# Substitutions in an antibody Fv against putative pterin-4-alpha-carbinolamine dehydratase

Target, putative pterin-4-alpha-carbinolamine dehydratase (residues unprefixed): MENDRVLLGFGEIDAQIADTAFRRDGSRLVAEYETGDFSGAVRLLDRVAEAAEEFNHHPDVRLAWGRIVFELRSHDVGGVTARDIRLAHRIERLAAG

Starting Fv (heavy chain H: and light chain L:, each numbered sequentially): VH: EVQLVQSGAEVKKPGESLKISCKGSGYTSTKALSGWVRQMPGKGLEWMGIINLANGAIRYSPSFQGQVTISADKSISTAYLQWSSLKASDTAMYYCARRILGIFSGAALLYWGQGTLVTVSS VL: QSVLTQPPSVSGAPGQRVTISCTGSSSTYDDDDPVHWYQQLPGTAPKLLIYGNNKRASGVPDRFSGSKSGTSASLAITGLQSEDEADYYCQSLDPITYQRVFGGGTKLTVL

Backbone model:
Amino acid sequence: MENDRVLLGFGEIDAQIADTAFRRDGSRLVAEYETGDFSGAVRLLDRVAEAAEEFNHHPDVRLAWGRIVFELRSHDVGGVTARDIRLAHRIERLAAG
Amino acid sequence: EVQLVQSGAEVKKPGESLKISCKGSGYTSTKALSGWVRQMPGKGLEWMGIINLANGAIRYSPSFQGQVTISADKSISTAYLQWSSLKASDTAMYYCARRILGIFSGAALLYWGQGTLVTVSS
Amino acid sequence: QSVLTQPPSVSGAPGQRVTISCTGSSSTYDDDDPVHWYQQLPGTAPKLLIYGNNKRASGVPDRFSGSKSGTSASLAITGLQSEDEADYYCQSLDPITYQRVFGGGTKLTVL
């Protein structure tokens, strides 16, 4: 919990997300996933929503036909923390399965 | 059609440096994550690490951190694996493997190079 | 680090069904951790066979199938053919470090 509120340095962020679809965009993490159709995007979002409630940490989301975009940041500290990294990796696993 | 072409086989002596390459075609470099896999003679596949070709971010497997250098030149869609001082135990086949963002196979290593055999002997 | 355990070898006769297991070392291994399978024919590079537990890569015959239950995944090959003689590797993520982990590999011999 204490380490969950610490802003991460850009180099550390980039290394931790290097093997994911997420990229650092300023003070946030952004990933786009192809989902085949709109129903696929909704299904992935439903799985991510369950994980977000489990982590008590939630993405901003944009839906389009066949695509979903996740944006992660920790608003309480104005940037990227370990909370964002954990959710990013969970989204990556859910999108892969 | 994505193709990964690796540099040719190398025969080296202990202590020598080496840089091998993996050039991709058939996609944009902004969508490629390029990894390296070692296979020692008669052994299985070992994950070495990966580089994001778009921004140069690298994540090494802990077993290979400090043992090799991964780098890239995104302008030619090429990833590199480099040793500053080779050991006999570096004798192996080295594969590049890439995941491509925004396609159905997700996180899987979809494309593989033909391999580069590195032999290090005195 | 998480370990993916595969049998070192399996064998079968032409036309038979074989399975290759891939088992994670920990109950903390998440059901959402997808398993991928690679085929390495003798003298060649690995190629993607199955991704996301059970989806076939392009051009892979439907006699190859994958499944996952808990910490255990399985590759099944039906109608076994001589060209299926190869090494097979599973790959997943370490659930703690998020590093890619390959299984030790399984040599399939077609008798």
């Amino acid at each position: 919990m204490e380490n969950d509120r610490v802003l991460l340095g850009f180099g550390e962020i980039d290394a931790q997300i290097a093997d994911t679809a997420f990229r650092r965009d300023g003070s946030r993490l952004v990933a786009e996933y192809e989902t085949g159709d709109f129903s696929g995007a909704v299904r992935l979002l439903d799985r991510v929503a369950e994980a977000a409630e489990e982590f008590n940490h939630h993405p901003d989301v944009r839906l389009a036909w066949g695509r979903i975009v996740f944006e992660l940041r920790s608003h309480d500290v104005g940037g990227v923390t370990a909370r964002d990294i954990r959710l990013a990796h969970r989204i990556e696993r859910l999108a892969a399965g | 059609e994505v193709q990964l072409v690796q540099s040719g086989a190398e025969v080296k002596k202990p202590g020598e440096s080496l840089k091998i390459s993996c050039k991709g075609s058939g996609y944009t470099s902004t969508k490629a994550l390029s990894g390296w896999v070692r296979q020692m003679p008669g052994k299985g596949l070992e994950w070495m690490g990966i580089i994001n070709l778009a921004n140069g971010a690298i994540r090494y497997s802990p077993s290979f951190q400090g043992q090799v250098t991964i780098s890239a030149d995104k302008s030619i869609s090429t990833a590199y694996l480099q040793w500053s001082s080779l050991k006999a135990s570096d004798t192996a086949m080295y594969y590049c493997a890439r995941r491509i963002l925004g396609i159905f196979s997700g996180a899987a290593l979809l494309y593989w190079g033909q391999g580069t055999l590195v032999t290090v002997s005195s | 680090q998480s370990v993916l355990t595969q049998p070192p070898s399996v064998s079968g006769a032409p036309g038979q069904r074989v399975t290759i297991s891939c088992t994670g070392s920990s109950s903390t291994y998440d059901d959402d951790d997808p398993v991928h399978w690679y085929q390495q024919l003798p003298g060649t590079a690995p190629k993607l066979l199955i991704y996301g537990n059970n989806k076939r890569a392009s051009g892979v015959p439907d006699r190859f199938s994958g499944s996952k239950s808990g910490t255990s995944a399985s590759l099944a090959i039906t109608g076994l053919q001589s060209e299926d003689e190869a090494d097979y590797y599973c790959q997943s993520l370490d659930p703690i470090t998020y590093q890619r982990v390959f299984g030790g590999g399984t040599k399939l011999t077609v008798l």

All structures and outcomes below are computed predictions, not measurements, and real binding may differ.

Round 1. H:R99Y/L:D32E leaves predicted affinity about level. H:R99 in CDR-H3 forms salt bridges with D19 and E92 and hydrogen-bonds to the D19 backbone, whereas tyrosine only grazes E92 and A96. In CDR-L1, L:E32 touches R90 without the former salt bridge. The pose shifts, and new backbone hydrogen bonds to target E32 and A18 may offset the losses. The starting design remains the template.

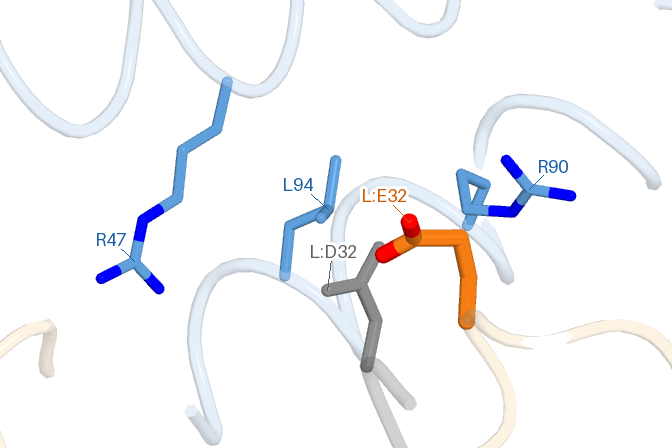
L:D32E near R47, R90 and L94, with the old side chain gray, the new one orange and target residues blue. Dashes in these pictures mark polar contacts in a single prediction; the text goes by what most predictions agree on, which may be fewer bonds.

Round 2. H:R99W/H:G102Y/H:I103Y/L:R100N gives a far poorer predicted binder. Both arginine salt bridges to D19 disappear: H:W99 merely rests against it, and L:N100 makes no stable contact. In the shifted pose, H:Y102 reaches Y33, E92 and A95, and H:Y103 grazes A96. Removing two positive charges beside D19 is a plausible cause, although H:R59 gains a bridge to it.

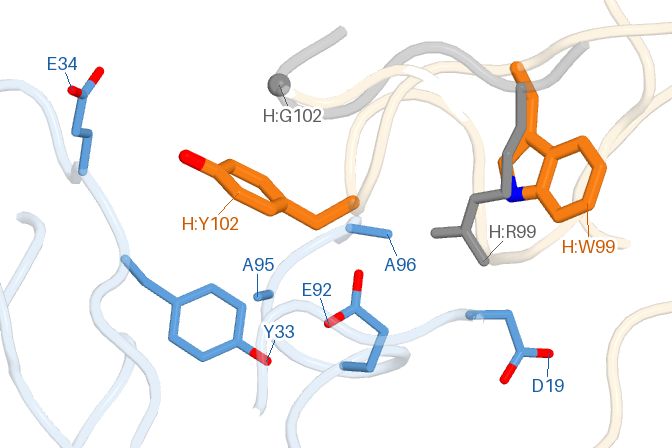
H:R99W/H:G102Y near D19, Y33, E92 and A95, with the old binder overlaid on the new pose.

Round 3. With H:I50N/H:L101N, the modelled interface deteriorates sharply. In the template, H:I50 in CDR-H2 lies against D19, and H:L101 in CDR-H3 against A21. Polar asparagines may be poor replacements for this nonpolar packing, but the variant cannot be placed reliably, so its contacts are unknown.

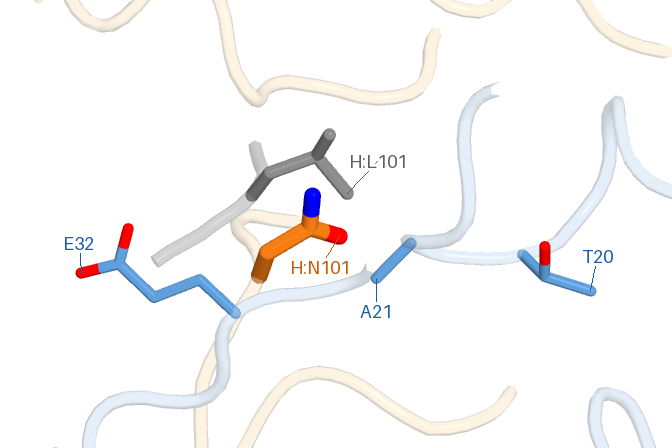
H:L101N with target T20, A21 and E32.

Round 4. H:I103V is predicted to be helpful and becomes the template. This CDR-H3 residue only brushes E34, before and after losing one carbon, so the contacts do not explain the gain.

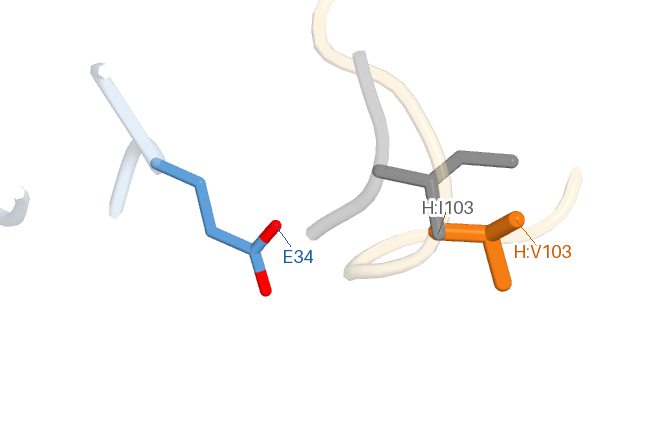
H:I103V beside target E34.

Round 5. L:D32Y is predicted to be harmless, and the template stays. Aspartate's salt bridges to R47 and R90 give way to tyrosine packing against R90, while contact with L94 persists. The ring's broad surface appears to compensate for the lost charge pairs.

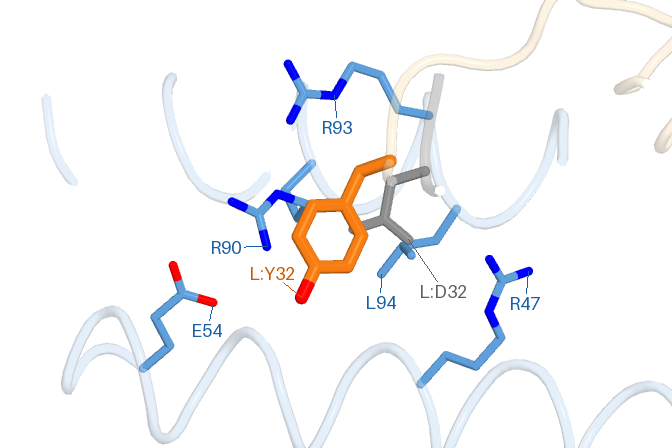
L:D32Y among R47, E54, R90, R93 and L94.

Round 6. After H:I50R, predicted affinity falls steeply. Arginine contacts A18 and turns simple packing on D19 into a salt bridge, but the pose shifts and H:R99 loses both its bridge and its hydrogen bond to D19. The site probably suits isoleucine's shape better than a long, charged chain, even one of complementary charge.

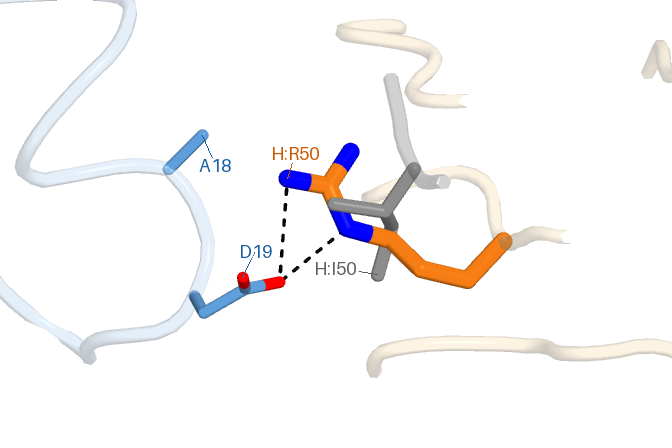
H:I50R beside A18 and D19.

Round 7. H:A57K is predicted to destabilize the complex. This CDR-H2 residue keeps its contact with D14 and adds a salt bridge, but also brings a positive charge close to R24. That repulsion, along with L:D32 losing R47 and L94, may outweigh the new pair.

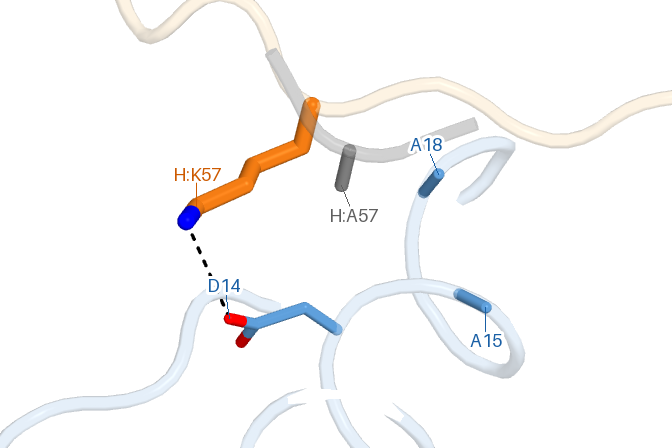
H:A57K near D14, A15 and A18.

Round 8. H:A57W/H:R59W/H:L101F/L:P34R is predicted to be very harmful. The original residues lie against D14, A15 and Q16, A21, and A96, respectively. Four bulkier side chains could crowd these close contacts, but no dependable pose emerges to show which is responsible.

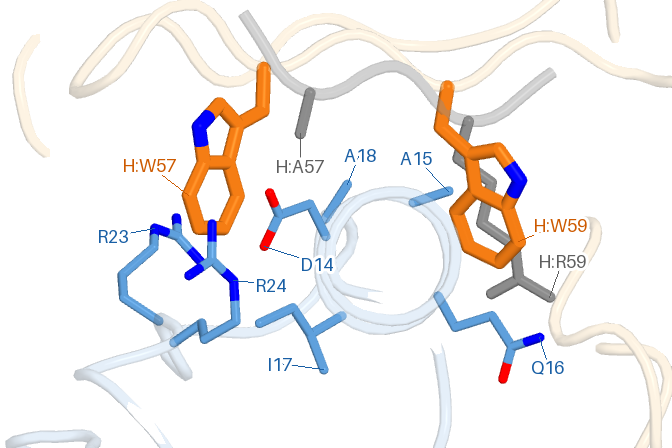
H:R59W/H:A57W with target D14 to A18, R23 and R24.

Round 9. H:I50M/H:S105W/L:G52P/L:R100N is a much poorer predicted binder. As the pose shifts, H:M50 adds A18 to its D19 contact, H:W105 gains a backbone hydrogen bond with A95, and L:P52 settles against G97. However, L:N100 gives up the arginine's bridge to D19, and H:R99 loses its own. As in round 2, a replacement bridge from H:R59 seems insufficient.

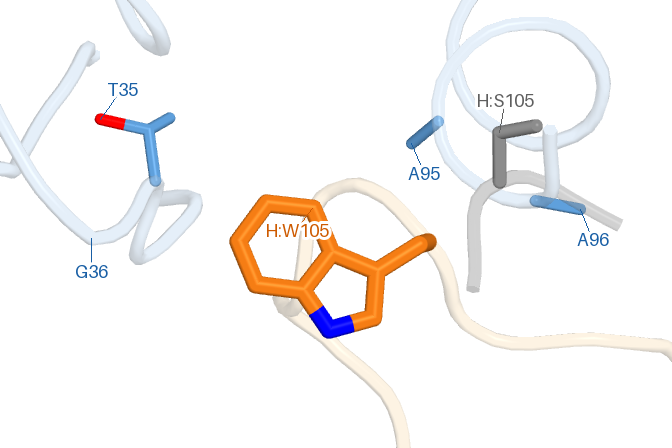
H:S105W near T35, G36, A95 and A96, with the old binder overlaid on the new pose.

Round 10. H:S105N/L:D32F makes little difference to predicted affinity and is not kept. H:N105 gains a backbone hydrogen bond with A95, where serine has no stable contact. L:F32 exchanges the R47 and R90 salt bridges for a bond from its backbone to R93. The gains and losses apparently balance.

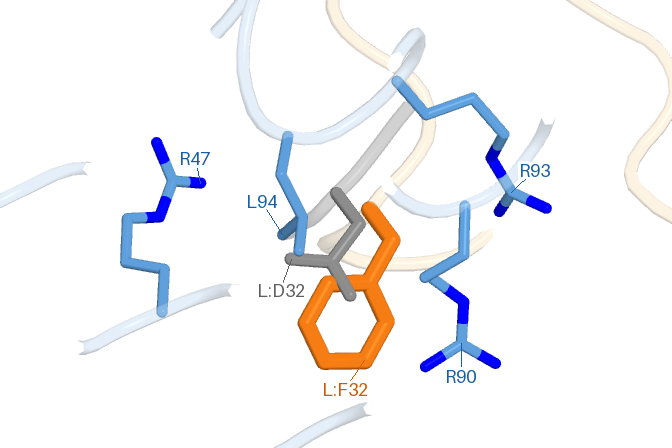
L:D32F near R47, R90, R93 and L94.

Round 11. H:L33Q/H:I50N is predicted to destabilize the complex severely. H:L33 in CDR-H1 and H:I50 both sit against D19 in the template, while the variant has no reliable placement. The result suggests a need for nonpolar packing around D19, though H:I50N, shared with round 3, could account for both outcomes.

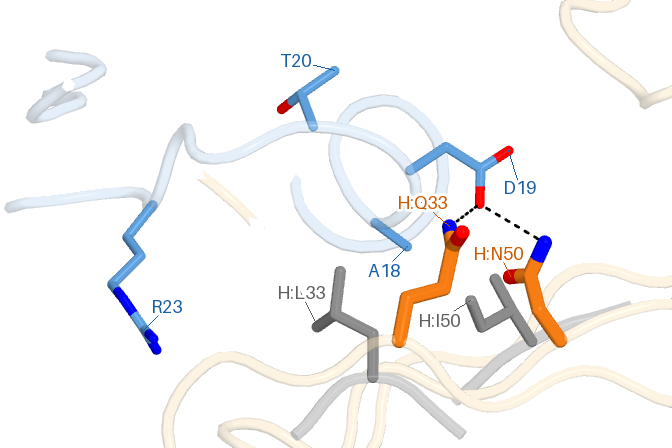
H:L33Q/H:I50N with target A18, D19, T20 and R23.

Round 12. With H:A57N/L:L93F, the modelled interface improves, and both substitutions join the template. H:N57 touches A18 as well as D14, without the charge that lysine brings near R24. In CDR-L3, leucine's contact with R93 gives way to a marginal one between phenylalanine and D19. The contacts point toward the asparagine, but neither substitution is tested alone.

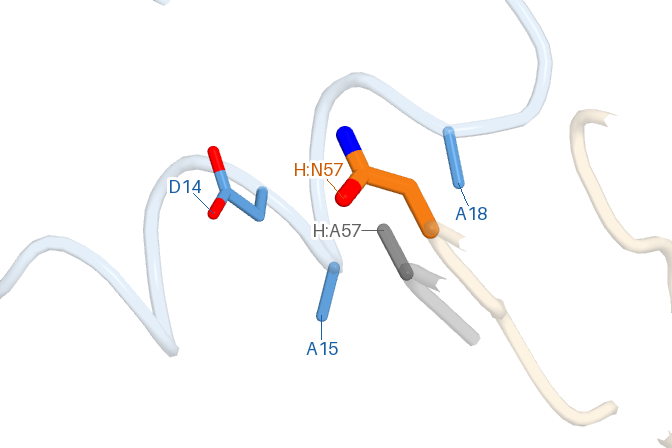
H:A57N near D14, A15 and A18.

Round 13. H:N55Y is predicted to be neutral, so the template is unchanged. Tyrosine turns a glancing CDR-H2 contact with R23 into packing, and H:N57 gains a hydrogen bond to the D14 backbone. These additions alone bring no clear benefit.

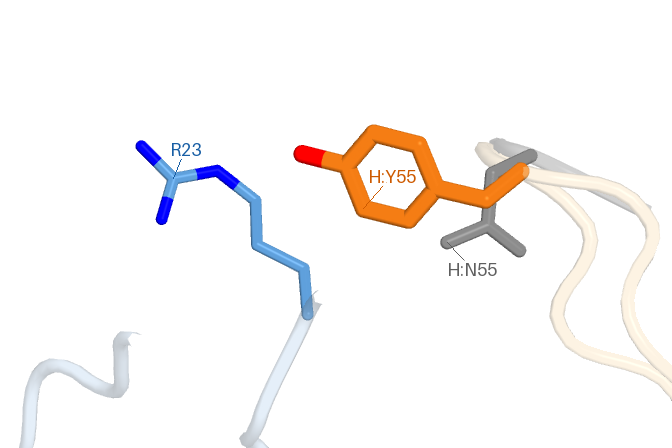
H:N55Y beside target R23.

Round 14. With H:N55Y/H:F104D/H:A107L/L:D32Y, predicted affinity rises, and all four enter the template. H:L107 in CDR-H3 fits against E92, R93 and A96, where alanine scarcely reaches A96. L:Y32 trades salt bridges for packing across R90, R93 and L94, and H:Y55 again meets R23. Neither residue at H:104 makes a stable contact. Since each tyrosine is neutral alone, fuller coverage of the helix by leucine is a plausible explanation, although H:F104D or a combined effect cannot be excluded.

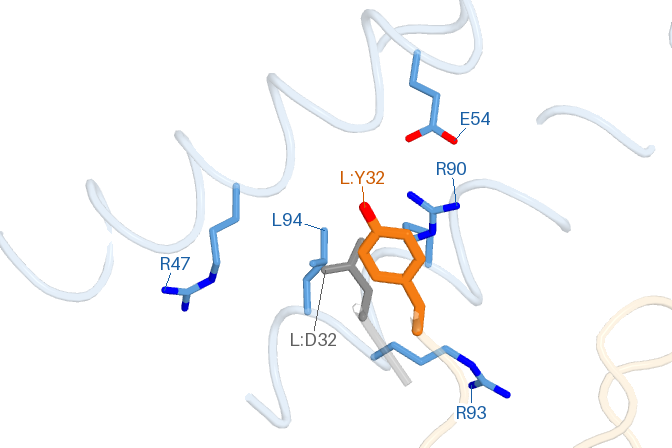
L:D32Y with target R47, E54, R90, R93 and L94.

Round 15. H:I50Y/H:Y55I/L:Y32R/L:F93K makes the modelled interface deteriorate greatly. L:R32 bridges to E54 but puts a like charge beside R90, and L:K93 exchanges packing on R93 for a bridge to D19. H:I55 nearly loses R23, while the larger H:Y50 spreads onto A18. Repulsion and altered packing may cost more than the new salt bridges return.

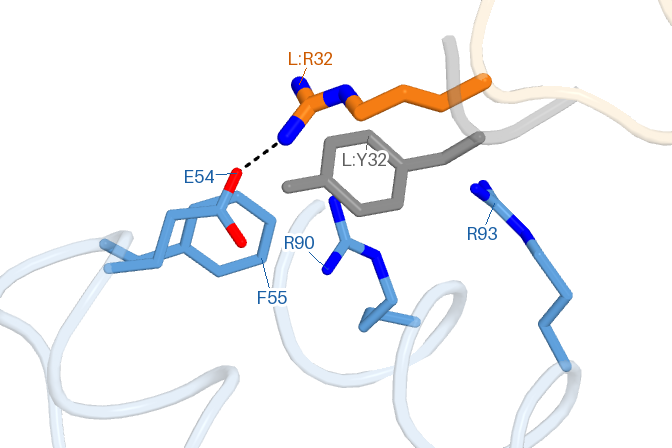
L:Y32R near E54, F55, R90 and R93, with the old binder overlaid on the new pose.

Round 16. For H:Y55R/L:Y32F/L:Y98N/L:R100E, predicted affinity falls sharply. L:E100 pairs with R93 but replaces the D19 salt bridge with a like charge, and H:R99 loses its bonds to D19 and E92. H:R55 moves from R23 to the T20 and F22 backbone, L:F32 keeps R90 and L94, and L:N98 loses I85. The charge reversal is the likeliest cause, though it is not isolated.

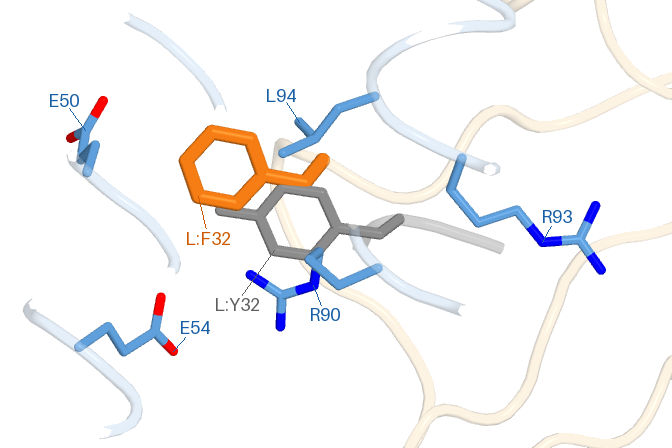
L:Y32F among E50, E54, R90, R93 and L94.

Round 17. H:I50V/H:D104E/H:L107H/L:Y98L is a poorer predicted binder. H:H107 bonds to the D19 backbone but abandons leucine's contacts with E92, R93 and A96. L:L98 keeps H89 while swapping I85 for Q16, H:V50 still touches D19, and H:E104 only skims A95 and A96. Reduced packing along the helix may explain the decline.

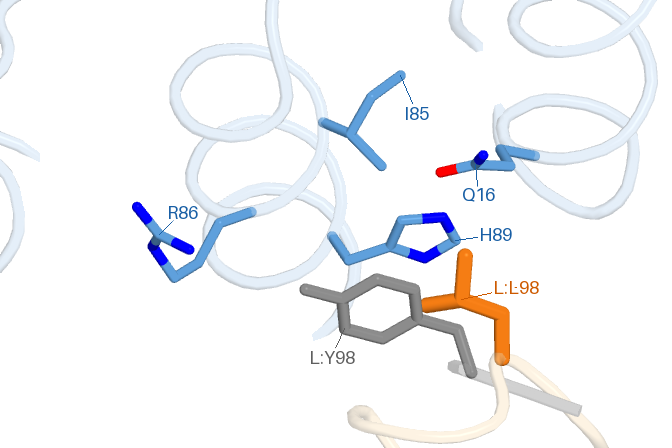
L:Y98L near Q16, I85, R86 and H89.

The best design is the round 14 template, a far better predicted binder than the start, with a confidently modelled interface. It carries H:N55Y/H:A57N/H:I103V/H:F104D/H:A107L/L:D32Y/L:L93F.

Final Fv: VH: EVQLVQSGAEVKKPGESLKISCKGSGYTSTKALSGWVRQMPGKGLEWMGIINLAYGNIRYSPSFQGQVTISADKSISTAYLQWSSLKASDTAMYYCARRILGVDSGLALLYWGQGTLVTVSS VL: QSVLTQPPSVSGAPGQRVTISCTGSSSTYDDYDPVHWYQQLPGTAPKLLIYGNNKRASGVPDRFSGSKSGTSASLAITGLQSEDEADYYCQSFDPITYQRVFGGGTKLTVL

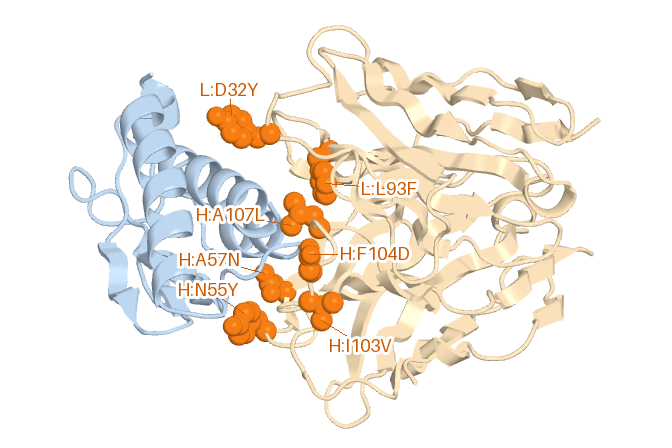
The whole final complex, with the target pale blue, the binder pale orange and side chains that differ from the start as orange spheres.

The predictions favor a binder that surrounds the target's D19 loop with both charge and nonpolar packing. L:R100 supplies the salt bridge, and the aliphatic H:L33, H:I50 and H:L101 cover D19 to A21. Every variant that replaces H:I50 or L:R100 fares worse, although only H:I50R is tested alone. H:R99 links the D19 backbone to E92, but tyrosine is tolerated there in one combination.

Along the helix from I85 to A96, the favored design uses leucine at H:107, aromatic rings at L:32, L:93 and L:98, and L:D33 paired with R93. Of these, L:32 is permissive, accepting acidic or aromatic side chains. Near D14 and A18, the predictions favor a small, neutral residue such as H:N57, and at H:103 they prefer valine to isoleucine for no evident structural reason. They argue against polar replacements for the aliphatic residues around D19, negative charge facing D19, positive charge beside R24 or R90, and several bulky substitutions at once. An added salt bridge is not in itself a sign of higher predicted affinity.